Designing a minibinder against a DUF7674 domain-containing protein

The target is a DUF7674 domain-containing protein from Sphingobacteriaceae, with this sequence: MNKINQDEIPDIISAEIPEIKREISELSRENLAGALQVVVSYIRDRITVHEIAKVIYSISLVGWIYNCGNERVKDLIENLFVRSFNGMRKLCSQYEWGLIEKRIPIKLLTVYTKQQY

The binder starts as: LLSLFLNDDLDDDDVEKLIKKFEKMDLDDIDAFIIFVILFDYAMDNPDISKEILDKIIKAFEKAVEKLKDSGGAFRAMIKRSLEMLREKKKQ

Structure prediction before any mutation:
């Protein structure tokens, strides 16, 4: 009972980020990779309009999903969501990235750091 | 908010301050969600967490679920799922 399956995650994302609910609803429930890409696109859009609090909120949500998710969920977050951090960083000023980075959940930040060799 | 967020090593004193802040916060505040994630992560990733601190986190989350009973939102559901995991950890 303790792990979240990939088919639960679209509803969680839609409820916590209602702005992308329609886009998420168009995906099959098994398409976690697609749902994560929608979240990445949302975050990029928020960065371009400087809504940094919404960026931090969205990353924290994915961090919670990572902690609660099964190994399949964790693998997808590591290989899709965390790998997108460099693209997010490039859209930020140094000041903006500093604000975001301080609030990245430690588990995701650890994965990110390992990916940067 | 405390500048000791996420990327610093948290000790039990830091966590107690965050628990007290979380209990007082408006749960619509973005920082409430962030602190929720911090507390949950601390409890789940710390094999040496004291039963006292774990109990305090559980109680803070139970209060939050009650405060959110009329909203029915995903935040409430996330806290409830987190409570299931924390209660299971406490049994160990």
């Amino acid at each position: 009972m303790n792990k979240i399956n990939q088919d639960e995650i679209p509803d969680i994302i839609s409820a916590e980020i209602p702005e992308i609910k329609r886009e998420i609803s168009e995906l099959s429930r098994e398409n976690l990779a697609g749902a994560l890409q929608v979240v990445v696109s949302y975050i990029r859009d928020r960065i371009t309009v400087h809504e940094i609090a919404k960026v931090i909120y969205s990353i924290s949500l994915v961090g919670w999903i990572y902690n609660c998710g099964n190994e399949r969920v964790k693998d997808l977050i590591e290989n899709l969501f965390v790998r997108s951090f460099n693209g997010m960083r490039k859209l930020c000023s140094q000041y903006e990235w500093g604000l975001i980075e301080k609030r990245i959940p430690i588990k995701l930040l650890t994965v990110y750091t390992k990916q940067q060799y | 908010l405390l500048s000791l967020f996420l990327n610093d090593d948290l000790d039990d004193d830091d966590v107690e301050k965050l628990i007290k802040k979380f209990e007082k916060m408006d749960l619509d505040d973005i920082d409430a969600f962030i602190i929720f994630v911090i507390l949950f992560d601390y409890a789940m990733d710390n094999p040496d967490i004291s039963k006292e601190i774990l109990d305090k986190i559980i109680k803070a989350f139970e209060k939050a679920v009650e405060k959110l009973k009329d909203s029915g939102g995903a935040f409430r559901a996330m806290i409830k799922r987190s409570l299931e995991m924390l209660r299971e950890k406490k049994k160990q």

All structures and effects described here are computed predictions of the interface, not measurements.

For binding, is the binder mutation F40I one to keep or toss? Prediction: toss; binding worsens. F40, in the binder's second helix, lies against the target's W64 and C68. With isoleucine, the complex cannot be modelled reliably, so a short, branched side chain is probably a poor substitute for the flat ring. The starting design remains the parent sequence, the best so far and the basis for the next mutant.

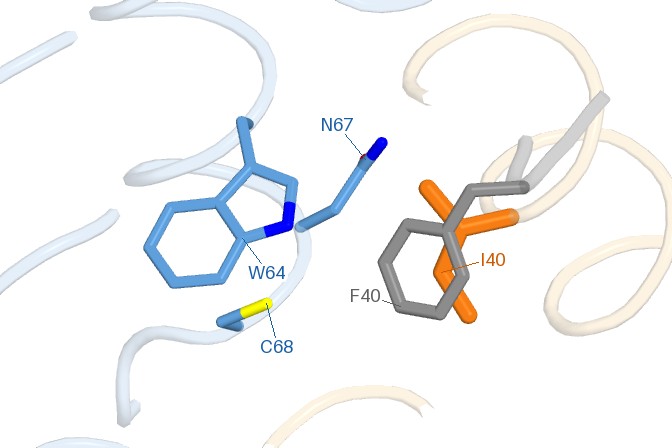
F40I near the target's W64, N67 and C68, with the old side chain gray, the new one orange and target residues blue. In every panel, a dashed line is a polar contact in that particular model; some don't hold up in repeat predictions, and the text doesn't count them.

Does the F36Y/E84D mutant bind the target more tightly than the parent sequence? Prediction: no, binding is weaker, and both mutations are dropped. F36, also in helix 2, rests on the target's W64, while E84 in helix 4 only grazes the target's M1 and N2. The mutant has no trustworthy placement. The added hydroxyl may suit a nonpolar contact poorly, but the shortened acid could also contribute.

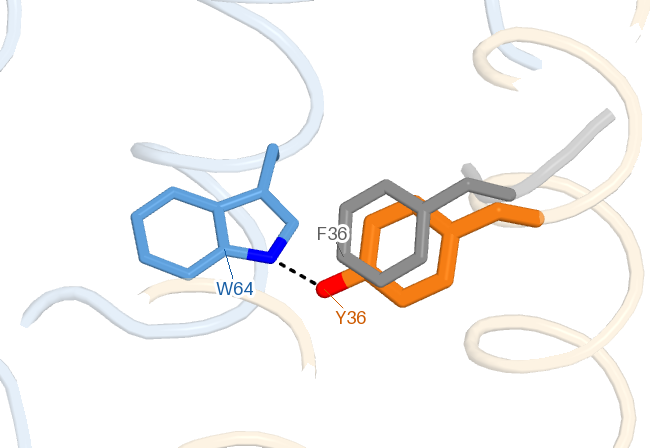
F36Y beside the target's W64.

What does M78I do to the interaction? Prediction: nothing notable; the interaction holds. In helix 4, M78 reaches the target's E16, L61 and W64. Isoleucine keeps E16 and W64 but misses L61, while the binder's I34 picks up the target's R103. This position seems to tolerate a shorter hydrophobic residue, but with nothing gained overall, methionine stays.

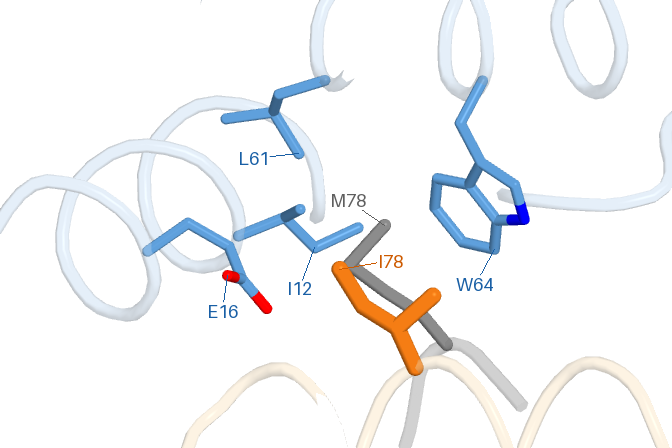
M78I among the target's I12, E16, L61 and W64.

Is it true that F40L would leave binding unaffected? Prediction: no, binding would drop. The phenylalanine's fit against the target's W64 and C68 again gives way to an uncertain complex. Leucine branches differently from isoleucine yet also falls short, which suggests that this patch needs the breadth of an aromatic ring as well as hydrophobicity. F40 stays.

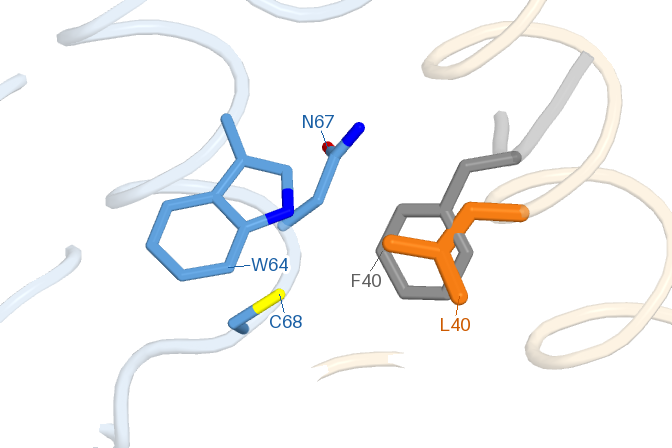
F40L with the target's W64, N67 and C68.

Does F33M do anything to binding at all? Prediction: not really, it is neutral. F33, in helix 2, meets the target's Y57, S60 and L61, and methionine holds on to the first two. A flexible nonpolar chain can apparently stand in for this ring. The parent sequence is unchanged.

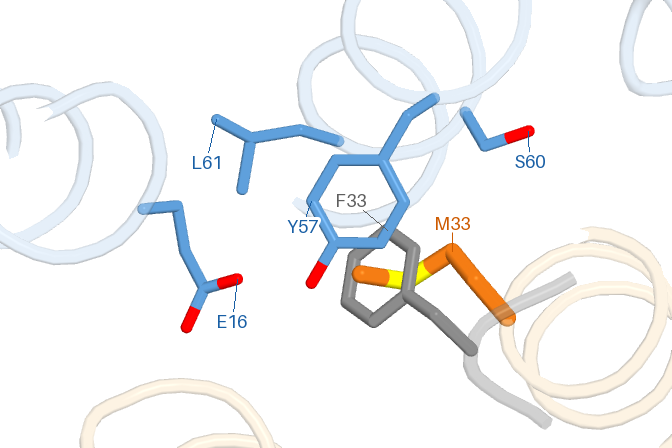
F33M near the target's E16, Y57, S60 and L61.

Should L6D be kept or tossed? Prediction: keep; binding improves. L6, in a loop near the binder's N-terminus, leans on the target's R103, whereas aspartate only brushes the target's K102. Elsewhere, the binder's M44 and M85 both gain contact with the target's M1. An acid may suit the positively charged neighborhood, but no salt bridge appears, so the contacts explain the gain only in part. L6D enters the parent sequence.

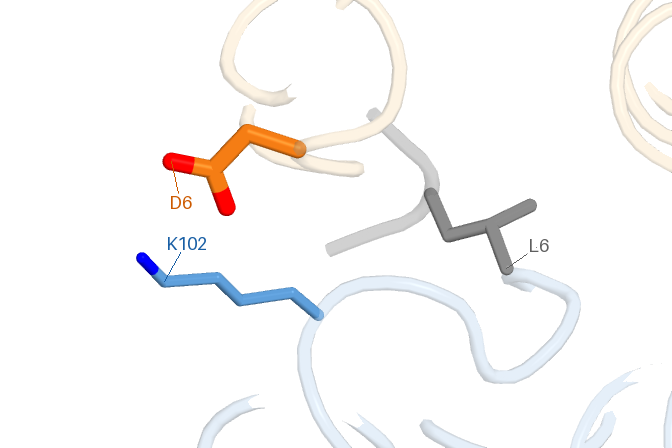
L6D by the target's K102, with the previous binder superimposed on the new pose.

Is the I30P mutant a tighter binder than the parent sequence? Prediction: yes, it binds much more tightly. I30, in helix 2, touches the target's A53 and Y57; proline touches only Y57. The binder's N7 gains a backbone-to-backbone hydrogen bond with the target's K102, and the two contacts with M1 disappear. Proline's compact, rigid ring may sit well against the tyrosine and help set the helix in place, though the contacts alone hardly account for so large a gain. I30P is carried forward.

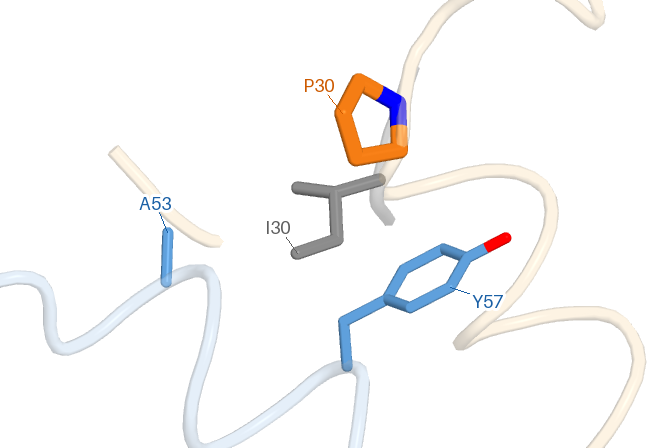
I30P next to the target's A53 and Y57.

How does F40Y/D45Q change the interaction? Prediction: it loosens it. Tyrosine keeps the contacts that F40 now makes with the target's W64, N67 and C68. Further along helix 2, glutamine still touches the target's K107 and adds a hydrogen bond to N67, but it cannot form the salt bridge that D45 makes with K107. The binder's V37 and R81 gain contacts with the target's W64 and I4, respectively, while its M85 leaves C68. Losing the charge pair is a plausible cost, although the hydroxyl could matter too. Neither mutation is kept.

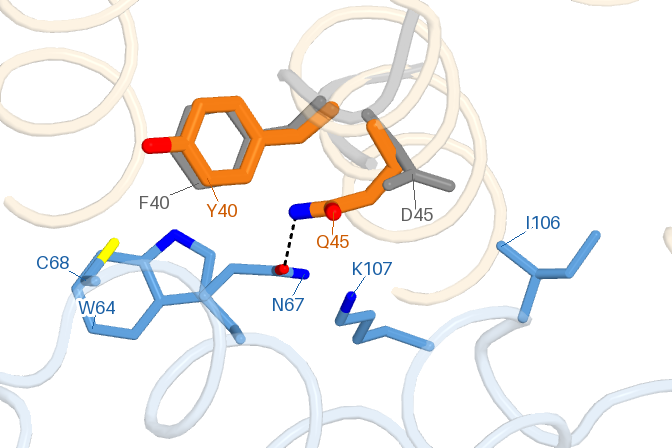
F40Y/D45Q with the target's W64, N67, C68, I106 and K107.

Would L2V/F33V leave binding as it is? Prediction: no, binding would drop sharply. In the parent sequence, L2 in the N-terminal loop lies on the target's I56, and F33 spans the target's Y57, S60 and L61. With two valines, no dependable complex emerges. Valine may lack the reach that methionine has at position 33, but shortening L2 could equally be responsible. The pair is discarded.

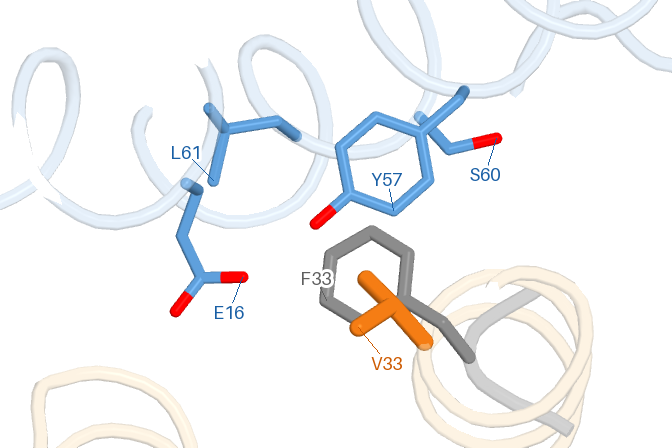
F33V near the target's E16, Y57, S60 and L61.

Does I34F have any effect on binding? Prediction: yes, it weakens it greatly. I34, in helix 2, only skims the target's I56 and S60. Phenylalanine makes fuller contact with I56 and reaches Y57, but the binder's V37 loses the target's S60. The bulky ring may prop the helix away from the surface, so that a closer local contact costs the wider fit. I34 stays.

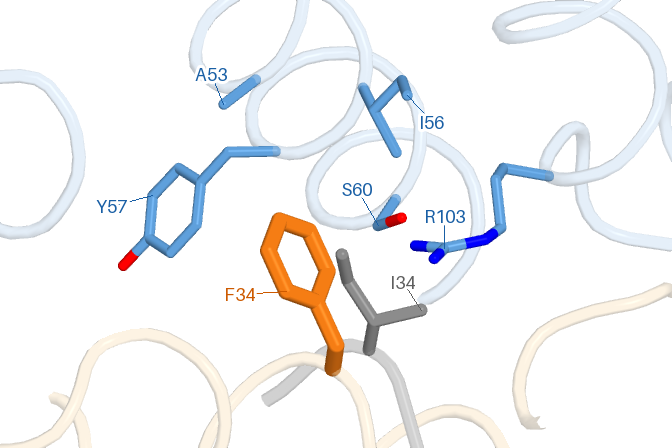
I34F among the target's A53, I56, Y57, S60 and R103.

Keep or toss L4D/F40Y? Prediction: toss; binding worsens substantially. Loop position 4 is only marginally in contact with the target's R103, as either leucine or aspartate. Y40 retains the target's W64, N67 and C68, and the binder's E84 gains the target's M1. As in the earlier tyrosine mutant, the binder's M85 loses C68. That recurrence hints that the hydroxyl disturbs nearby packing, but F40Y is never tried alone, and the contacts do not explain the size of the drop.

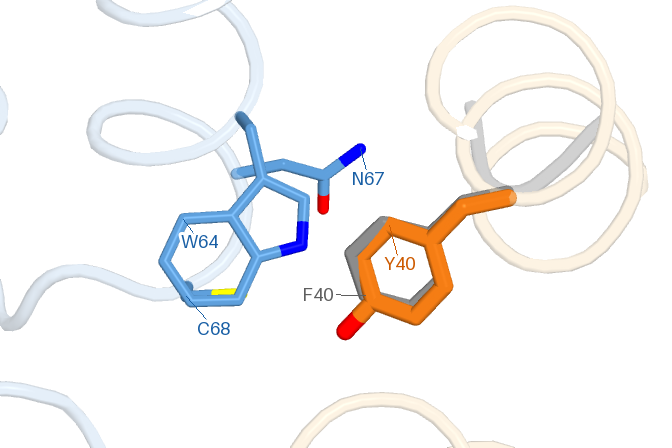
F40Y against the target's W64, N67 and C68.

Compared with the parent sequence, does S82V bind more tightly? Prediction: no, binding is far weaker. S82, in helix 4, forms a hydrogen bond with the target's W64, and the valine mutant cannot be placed with any certainty. Valine removes the hydroxyl and adds branched bulk, so the likely cost is a lost bond, crowding of the tryptophan, or both. Serine is retained.

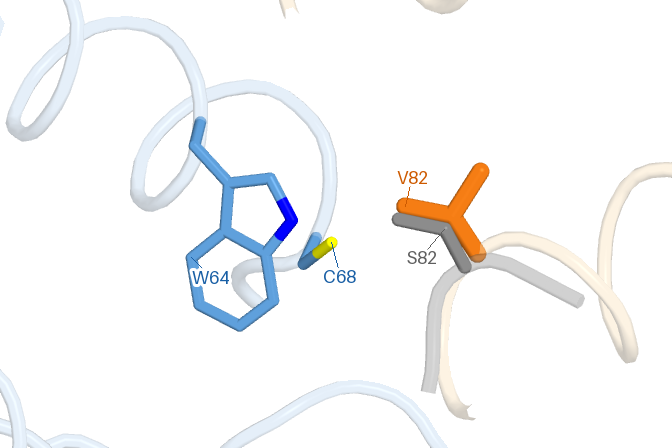
S82V beside the target's W64 and C68.

What does S3A/D6L do to the interaction? Prediction: it loosens it. In the N-terminal loop, S3 makes glancing contact with the target's R103, and alanine has no lasting partner. D6 now lies against the target's K102; the restored leucine rests on R103 and makes a backbone hydrogen bond with K102. These contacts do not explain the decline, but it agrees with the earlier preference for aspartate, allowing for a possible contribution from S3A. The parent sequence stands.

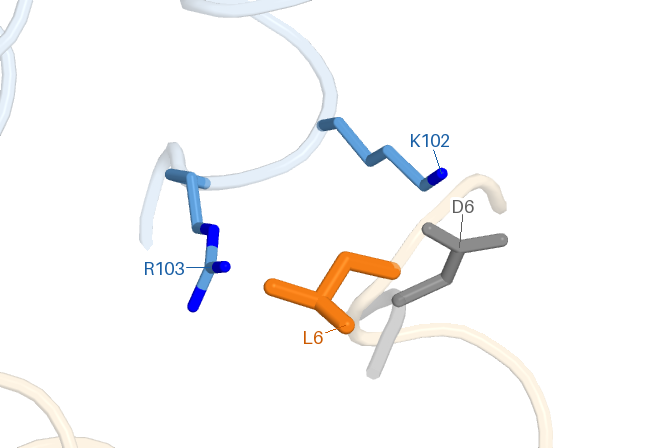
D6L by the target's K102 and R103.

Is it true that S3Y would leave binding unaffected? Prediction: yes, essentially unaffected. Tyrosine gives up serine's faint contact with the target's R103 and settles on nothing else. The backbone hydrogen bond between the binder's N7 and the target's K102 also goes, so neither interaction seems essential. S3Y is not adopted.

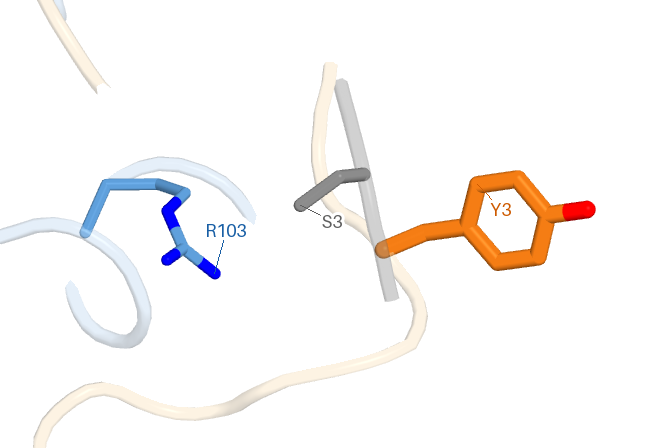
S3Y near the target's R103.

Does I34K/A74V do anything to binding? Prediction: yes, it weakens it severely. I34 sits at the edge of the target's I56 and S60, and A74, in helix 4, lightly meets the target's A15 and E16. The mutant's position on the target is unresolved. A charge beside nonpolar I56 could be unfavorable, as could extra bulk where alanine fits, and this mutant cannot separate the two. Both are left behind.

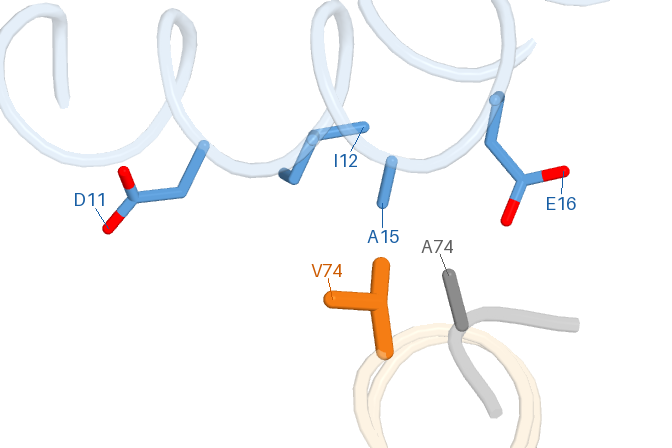
A74V near the target's D11, I12, A15 and E16.

Is D6L/P30L a keep or a toss? Prediction: toss; binding becomes much worse. L6 still touches the target's K102, and L30 adds the target's A53 to Y57, as the original isoleucine did. The binder shifts: its D31 forms a salt bridge with the target's R103, which its I34 also meets. Meanwhile, its N7 loses hydrogen bonds to the backbone of the target's K102 and I104, and its V37 leaves S60. Undoing two favorable mutations together seems to unseat the binder, though their shares cannot be told apart.

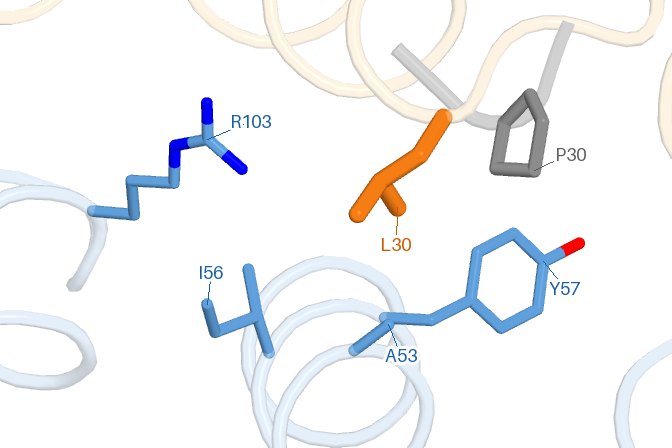
P30L with the target's A53, I56, Y57 and R103.

Does F33L/R81F bind the target more tightly than the parent sequence? Prediction: yes, it binds more tightly. Leucine preserves the contacts of F33 with the target's Y57, S60 and L61. In helix 4, R81 touches the target's W64 and forms a salt bridge with E8; phenylalanine gives up that bridge and nestles among the target's N2, K3, I4, W64 and C68. The binder's M78 gains the target's I12, while its N7 loses the backbone bond to K102. Broader packing at position 81 is a plausible source of the gain, but neither mutation is tested alone. Both join the parent sequence.

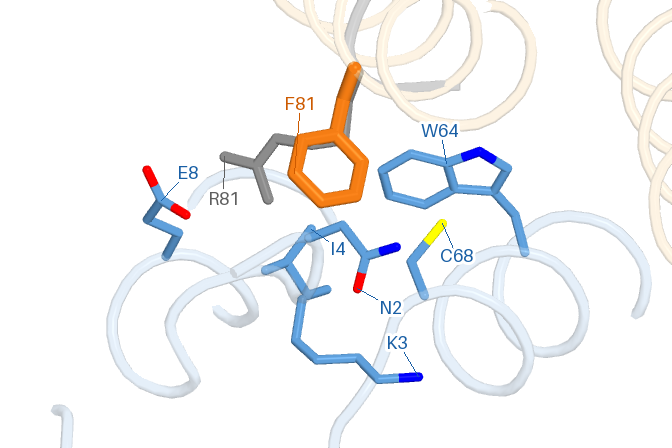
R81F among the target's N2, K3, I4, E8, W64 and C68.

What happens to the interaction with F75K? Prediction: nothing notable; it holds. F75, in helix 4, hydrogen-bonds to the target's E16 through its backbone. Lysine instead lies against E16 and forms a salt bridge, while the binder's L33 loses the target's S60 and its M78 loses E16. The new charge pair may merely offset the lost packing, and F75 stays.

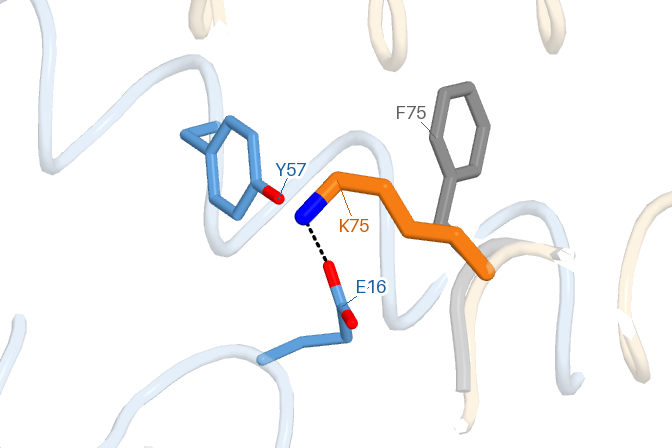
F75K near the target's E16 and Y57.

The best design overall carries L6D/I30P/F33L/R81F. It has a confidently modelled interface and is predicted to bind far better than the starting design: LLSLFDNDDLDDDDVEKLIKKFEKMDLDDPDALIIFVILFDYAMDNPDISKEILDKIIKAFEKAVEKLKDSGGAFRAMIKFSLEMLREKKKQ

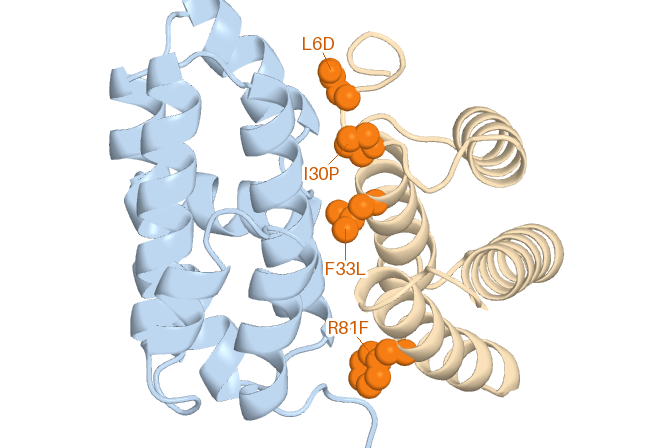
The final complex, with the target pale blue, the binder pale orange and the side chains that differ from the start as orange spheres.

What, then, does this target want from a binder? The predictions favor close, mostly nonpolar packing around the target's W64 and C68, supplied by the binder's F36, F40, M78 and F81, with the small S82 hydrogen-bonding to W64. Along the target's I56, Y57, S60 and L61, they favor proline at binder position 30, a hydrophobic residue with sufficient reach at 33 (leucine, methionine or phenylalanine), and the moderately sized I34 and V37. The favored design also has polar contacts at the edges: the binder's D41 with the target's N67, D45 with K107, N7 with the backbone of I104, and the backbone of F75 with E16. Aspartate is preferred to leucine at position 6, near the target's K102, while positions 3, 75 and 78 allow some variation.

The predictions disfavor isoleucine or leucine at 40, phenylalanine at 34 and valine at 82. Tyrosine at 36 or 40, valine at 33 or 74, leucine at 30, lysine at 34 and glutamine at 45 call for caution, though each appears only alongside another mutation. Throughout, an added contact or salt bridge is no guarantee of better predicted binding, because the rest of the interface has to stay seated.